# Fitting a nanobody to a SinR family protein

How does a binder grip a helical surface where small, nonpolar side chains lie among charged ones? Covering the nonpolar patches is favorable, but any charge stripped of water along the way needs a new partner. That is the problem this site on a bacterial SinR family protein sets for a nanobody.

The target sequence: MILLISYDLLGHERPSAYEAVKEVIEGSANSWKKPLYSQWFVETTDTVETWSERLKEVMDKGDKLLVIKVQAPYQGWLPKEIWPWLKERV

The starting nanobody: EVQLVESGGGLVQPGGSLTLSCAASGFTGSIRIMAWYRQAPGKKRELVAGVLRTGYAFYMDSVKGRFTISRDNAKNSVYLQMNSLRAEDTAVYYCAAYERGRDHGHRYYWGQGTLVTVSS

Predicted starting complex, target first:
């Protein structure tokens, strides 16, 4: 299945926090695409709850996290290569 | 001062095994990820495996099923058991730690590296 992971990491001097989120996602997902700066599509067999708890380990108070399952219909204005990747996996 | 000290590298035959160890000291915050990276000559440094404070481990695809990462939170240590080694696993292996500091001071720290050579 495909999950959308979206987050807002508060704090002006936290580039390491963005790196930590990136490494957890890239190391844990079967495959992934980044549609937007603070968003990921991940292909995974793990649940929404498992992903949210996993990511919370590298987040802080005041950070915001959303994890939702992607289902059709969906639409947007994104790099062209993302759409076939989603279509094959959603 | 924060220090990461790797050990366990060496020369091994293809199909052999090695265990890498890394001890972390001097941290004032919580270490949320401990990880191993590697860099082969002329290549980019890449994540090999990481483990969260909770024990959840994650791996790059090419090492899944061959490598096992683990950590001892009481000792702030991380271990990488490497089995079924291949020539393409030859690299300098770096220990890394992601610290969640007080007052939102989040940092990655790096060790100096330990060489693993897989050769006949």

All structures and outcomes here are predicted by a model, and none comes from experiment. Residues are numbered sequentially along each chain, not by an antibody scheme. Each mutant is made from, and compared with, the incumbent, the best design so far.

## 1. Y108S

What happens when Y108, in the binder's CDR3 loop, shrinks to serine? The mutant ranks worse. The tyrosine lies against target E19, A20 and E23 and hydrogen-bonds to E23, whereas the mutant has no reliably predicted pose. Serine keeps a hydroxyl but probably lacks the reach and surface of a ring.

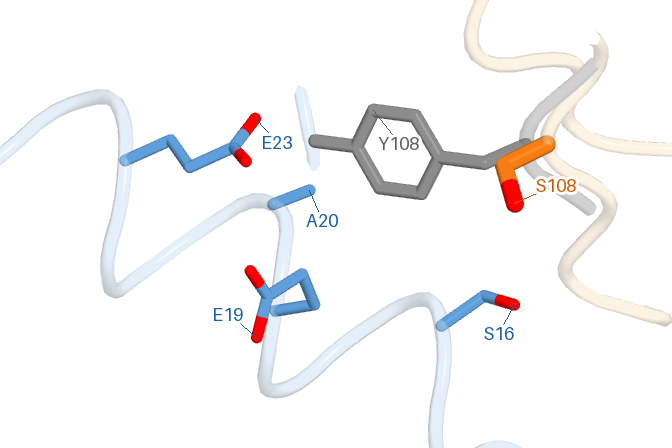
Y108S, overlaid on the incumbent's pose, with the old side chain gray, the new one orange and target S16, E19, A20 and E23 blue. These views use one predicted model apiece and draw its polar contacts as dashes; the discussion ignores those that don't recur across predictions.

## 2. F58S

How does serine fare in place of F58, in CDR2? Predicted affinity decreases. Phenylalanine covers target V24 and G27, and without it the binder's placement is uncertain. Glycine leaves an exposed patch of helix, which a small polar residue is unlikely to cover.

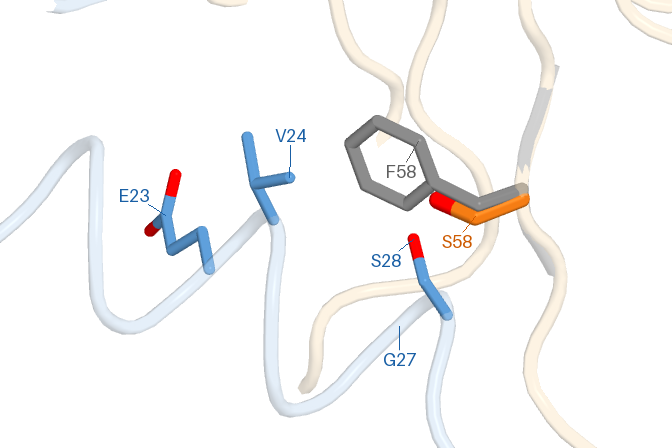
F58S, overlaid near target V24 and G27.

## 3. Y56K

What does a positive charge do in place of CDR2's Y56? Y56K ranks worse. Tyrosine rests on target S28 and R54 and hydrogen-bonds to the latter. Lysine yields no dependable pose, perhaps because it removes the ring and brings like charges together.

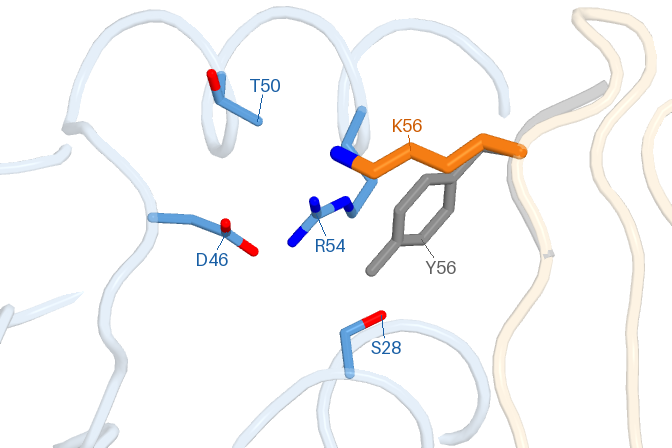
Y56K, overlaid near target S28 and R54.

## 4. L52N

Suppose L52, also in CDR2, becomes asparagine: what follows? The substitution lowers predicted affinity. Leucine sits against target R54 and E57, plausibly along their hydrocarbon stems. A polar amide may suit that role poorly, though the mutant's pose is too uncertain to tell.

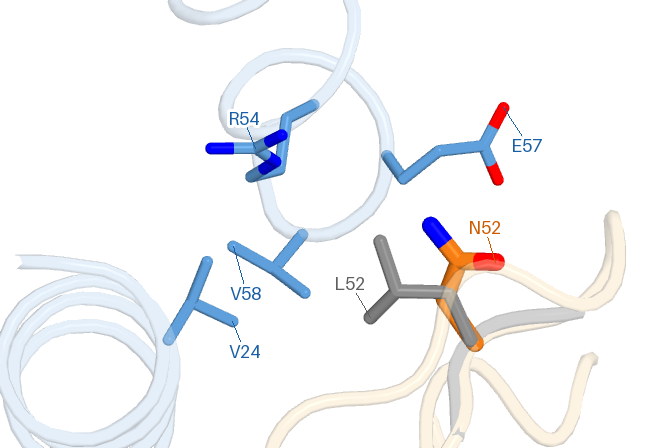
L52N, overlaid near target R54 and E57.

## 5. L52F

And phenylalanine at the same position? L52F also ranks worse. No trustworthy arrangement replaces leucine's contacts with target R54 and E57. Taken together, the two substitutions suggest that size and shape matter here as well as nonpolar character.

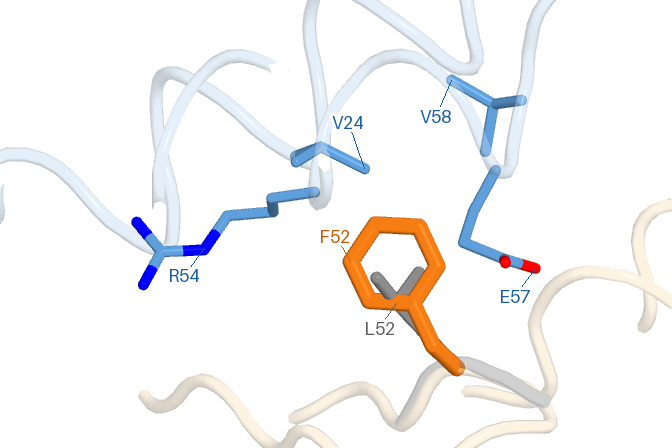
L52F, overlaid near target V24, R54, E57 and V58.

## 6. H106Y

What comes of exchanging CDR3's H106 for tyrosine? Predicted affinity falls. Histidine contacts and hydrogen-bonds to target D60, while its backbone bonds to target S16. The mutant cannot be placed with confidence, and its larger ring may crowd the loop.

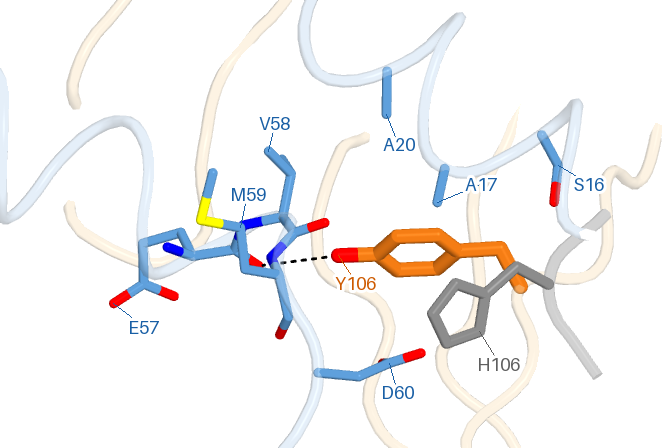
H106Y beside target S16, A17 and D60.

## 7. Y98Q

How does glutamine compare with Y98, in CDR3? It ranks worse, so the starting design is still the incumbent. Tyrosine spans target S16, A17, A20 and V58, a largely nonpolar patch. Glutamine leaves the pose unresolved, presumably because a flexible amide makes a poor lid for that surface.

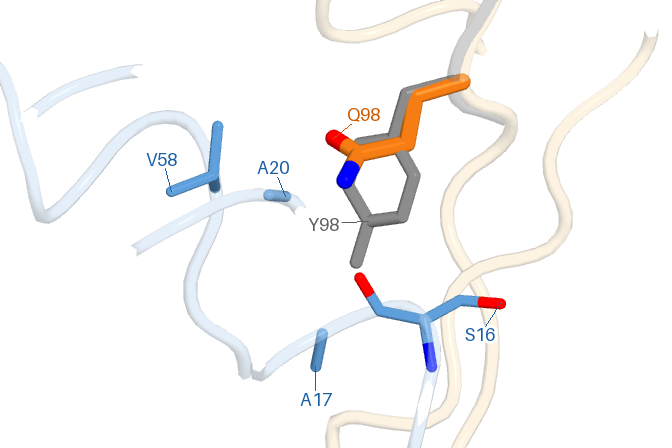
Y98Q, overlaid near target S16, A17, A20 and V58.

## 8. H106G

What if the binder's H106 loses its side chain altogether? Predicted affinity increases, and H106G is carried forward. Glycine only grazes target S16, giving up the hydrogen bonds to S16 and D60, and binder R32 loses its salt bridge to target E57.

These losses do not explain the gain. Since tyrosine does worse and glycine better, less bulk or a freer backbone may help CDR3 settle.

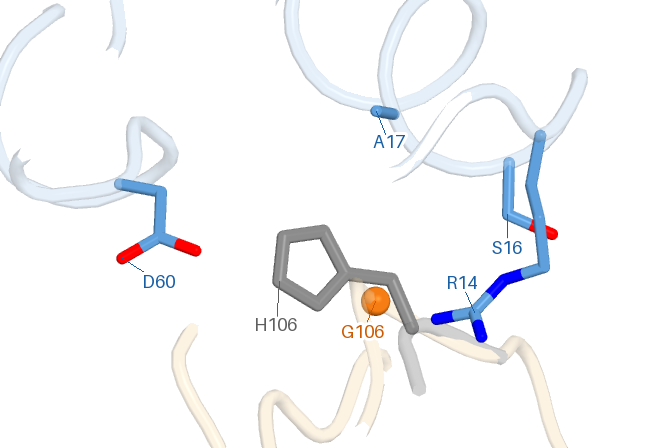
H106G beside target S16 and D60.

## 9. Y108W

Where does tryptophan at CDR3 position 108 leave the design? This mutant ranks better and becomes the incumbent. With G106 present, tyrosine lies against target S16, E19 and A20. Tryptophan covers S16 and A20 and adds a hydrogen bond to the S16 backbone. A broad ring with its own donor seems to offer what serine cannot.

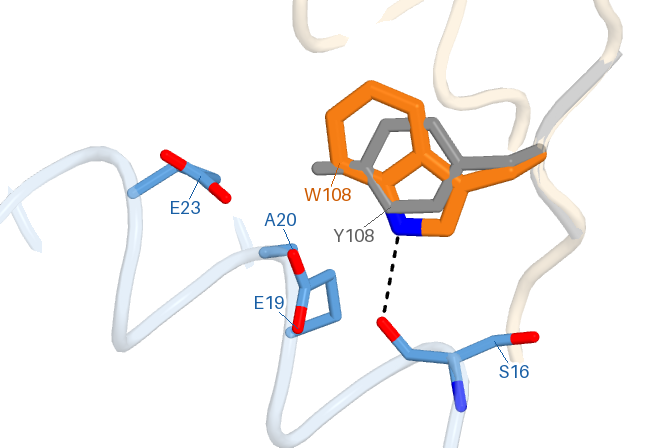
Y108W beside target S16, E19, A20 and E23.

## 10. Y98E

What is the effect of glutamate in place of the binder's Y98? Predicted affinity decreases sharply. The incumbent's ring sits on target S16, A17 and A20, while the mutant finds no convincing pose. Burying a charge against alanines would be costly, especially on an already acidic face.

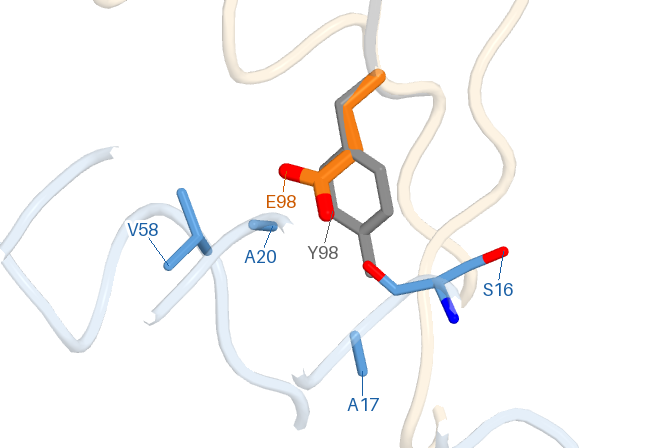
Y98E, overlaid near target S16, A17 and A20.

## 11. F58L

How does leucine do in place of CDR2's F58? The mutant ranks worse. Leucine still meets target V24 and G27, and binder Y98 gains contact with target V58, but binder Y56 loses a hydrogen bond to target S28. The smaller side chain may let the interface shift.

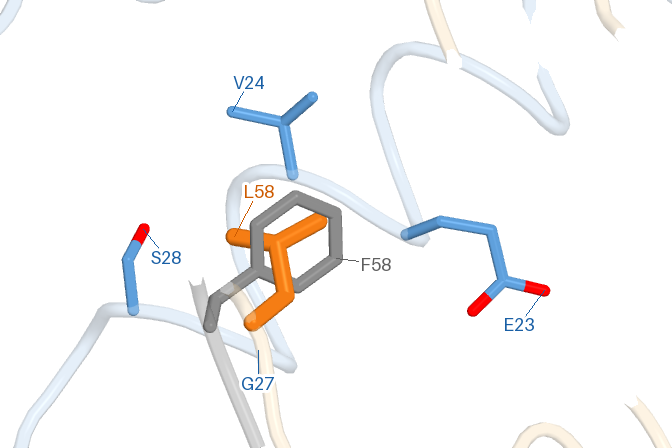
F58L beside target V24, G27 and S28.

## 12. R107E

What does reversing the charge of R107, in CDR3, change? Predicted affinity is essentially unchanged, and the incumbent keeps arginine. Either residue merely brushes target S16, so this side chain probably contributes little to the interface.

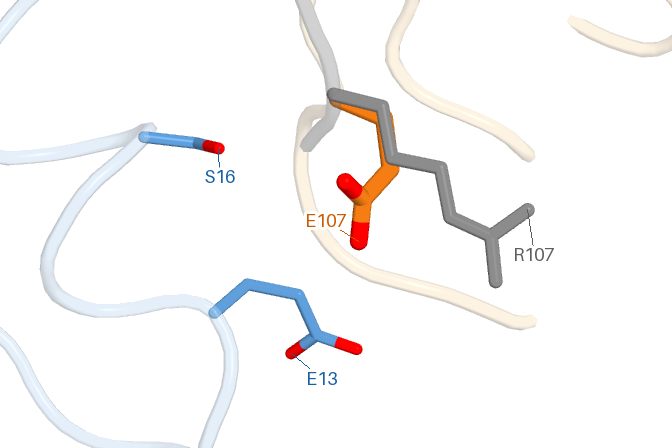
R107E beside target E13 and S16.

## 13. Y98A

And if the binder's Y98 is trimmed to alanine? The mutant ranks far worse. The ring over target S16, A17 and A20 is gone, and no clear pose emerges. Polar, charged and small nonpolar replacements all fall short, which points to the large aromatic side chain itself.

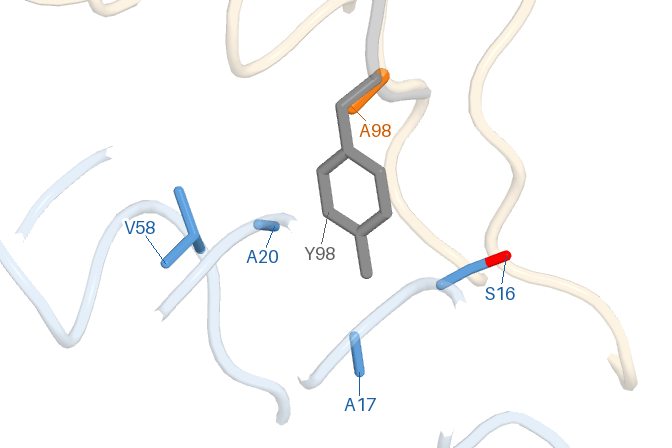
Y98A, overlaid near target S16, A17 and A20.

## 14. F58M

What about flexible methionine at the binder's position 58? Predicted affinity decreases. As with leucine, contact with target V24 and G27 survives and binder Y98 reaches target V58, while binder Y56 loses its bond to target S28. Nonpolar character alone appears insufficient, and a flat ring may seat this part of CDR2 better.

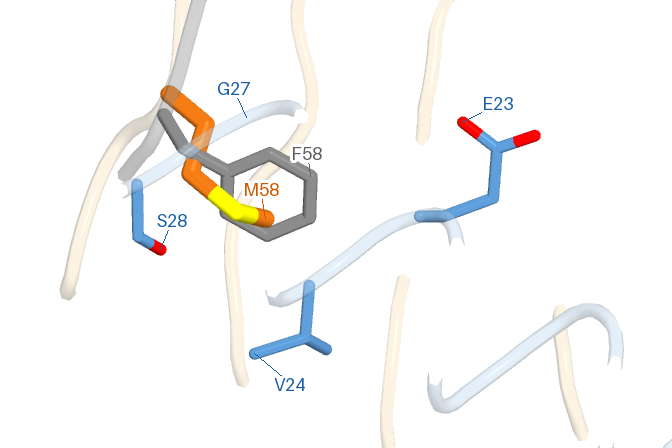
F58M beside target V24, G27 and S28.

## 15. Y56T

How does the design respond to threonine in place of CDR2's Y56? It ranks far worse. In the incumbent, tyrosine lies against target S28 and R54 and hydrogen-bonds to both, whereas threonine scarcely reaches R54. Alongside the lysine result, this suggests a need for both the ring and the hydroxyl at its tip.

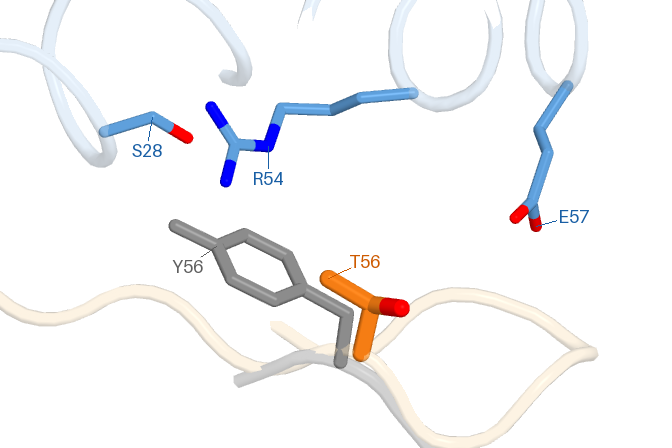
Y56T beside target S28, R54 and E57.

## 16. R53H

What happens when R53, in CDR2, becomes histidine? Predicted affinity drops steeply. Arginine forms a salt bridge with target E57, which the shorter, mostly neutral histidine hardly contacts. A likely cost is that the carboxylate loses a partner and gets nothing in return.

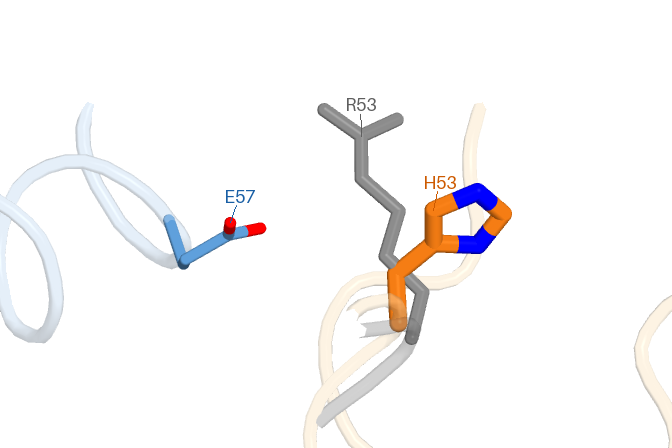
R53H beside target E57.

## 17. T54S

What follows when CDR2's T54 sheds a methyl group to become serine? The mutant ranks better, and the substitution is kept. Threonine only leans on target E57, but serine hydrogen-bonds to it through both backbone and side chain. Binder R32 gains contact with target V58 and a bond to the target's M59 backbone, and binder W108 now meets target E23.

Binder R53 loses its salt bridge to E57, so that bridge is not indispensable. Serine may compensate by giving the carboxylate new partners.

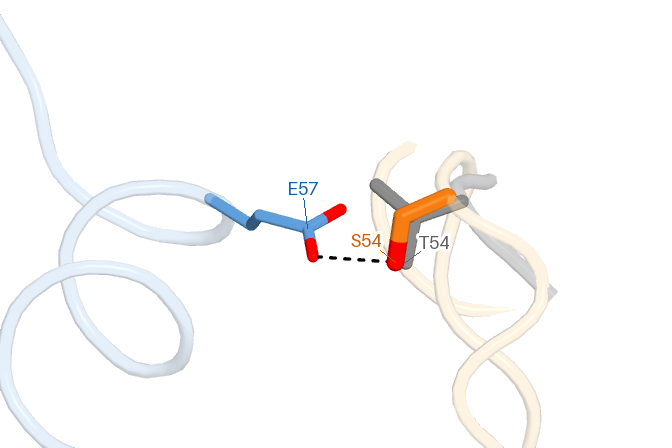
T54S beside target E57.

## What this target wants

The best design carries H106G, Y108W and T54S. It ranks far better than the start, although confidence in its predicted interface is moderate.

Its sequence: EVQLVESGGGLVQPGGSLTLSCAASGFTGSIRIMAWYRQAPGKKRELVAGVLRSGYAFYMDSVKGRFTISRDNAKNSVYLQMNSLRAEDTAVYYCAAYERGRDHGGRWYWGQGTLVTVSS

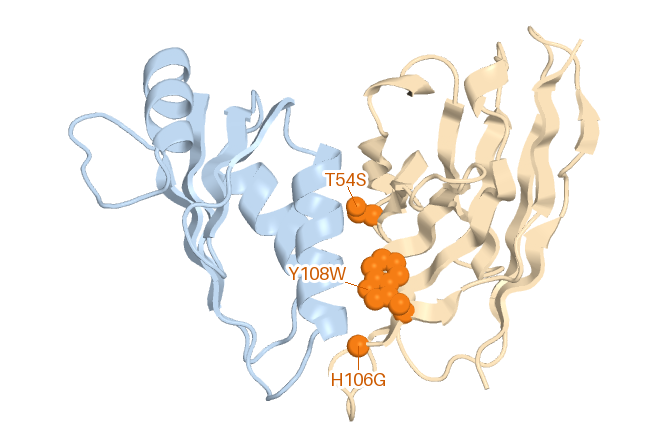
The final complex, with the target pale blue, the binder pale orange and side chains that differ from the start as orange spheres.

The predictions favor aromatic side chains laid over the target's helices. Binder Y98 covers target S16, A17 and A20, and binder W108 extends from target S16 to E23. Binder F58 covers target V24 and G27, while binder Y56 bonds to target S28 and R54.

Around these rings, the favored design supplies partners for the acids: binder S54 for target E57, binder R100 for target D60 and framework Y37 for target E23. Binder R32 bonds to the target's backbone, and binder I33 adds nonpolar contact. Of these, only position 54 is tested by substitution.

Elsewhere in the binder, the predictions favor leucine at 52, arginine over histidine at 53 and glycine at 106, and they tolerate either charge at 107. They argue against adding bulk at 52 or 106, putting a polar amide at 52, and trading the rings at 56, 58, 98 or 108 for nonaromatic side chains.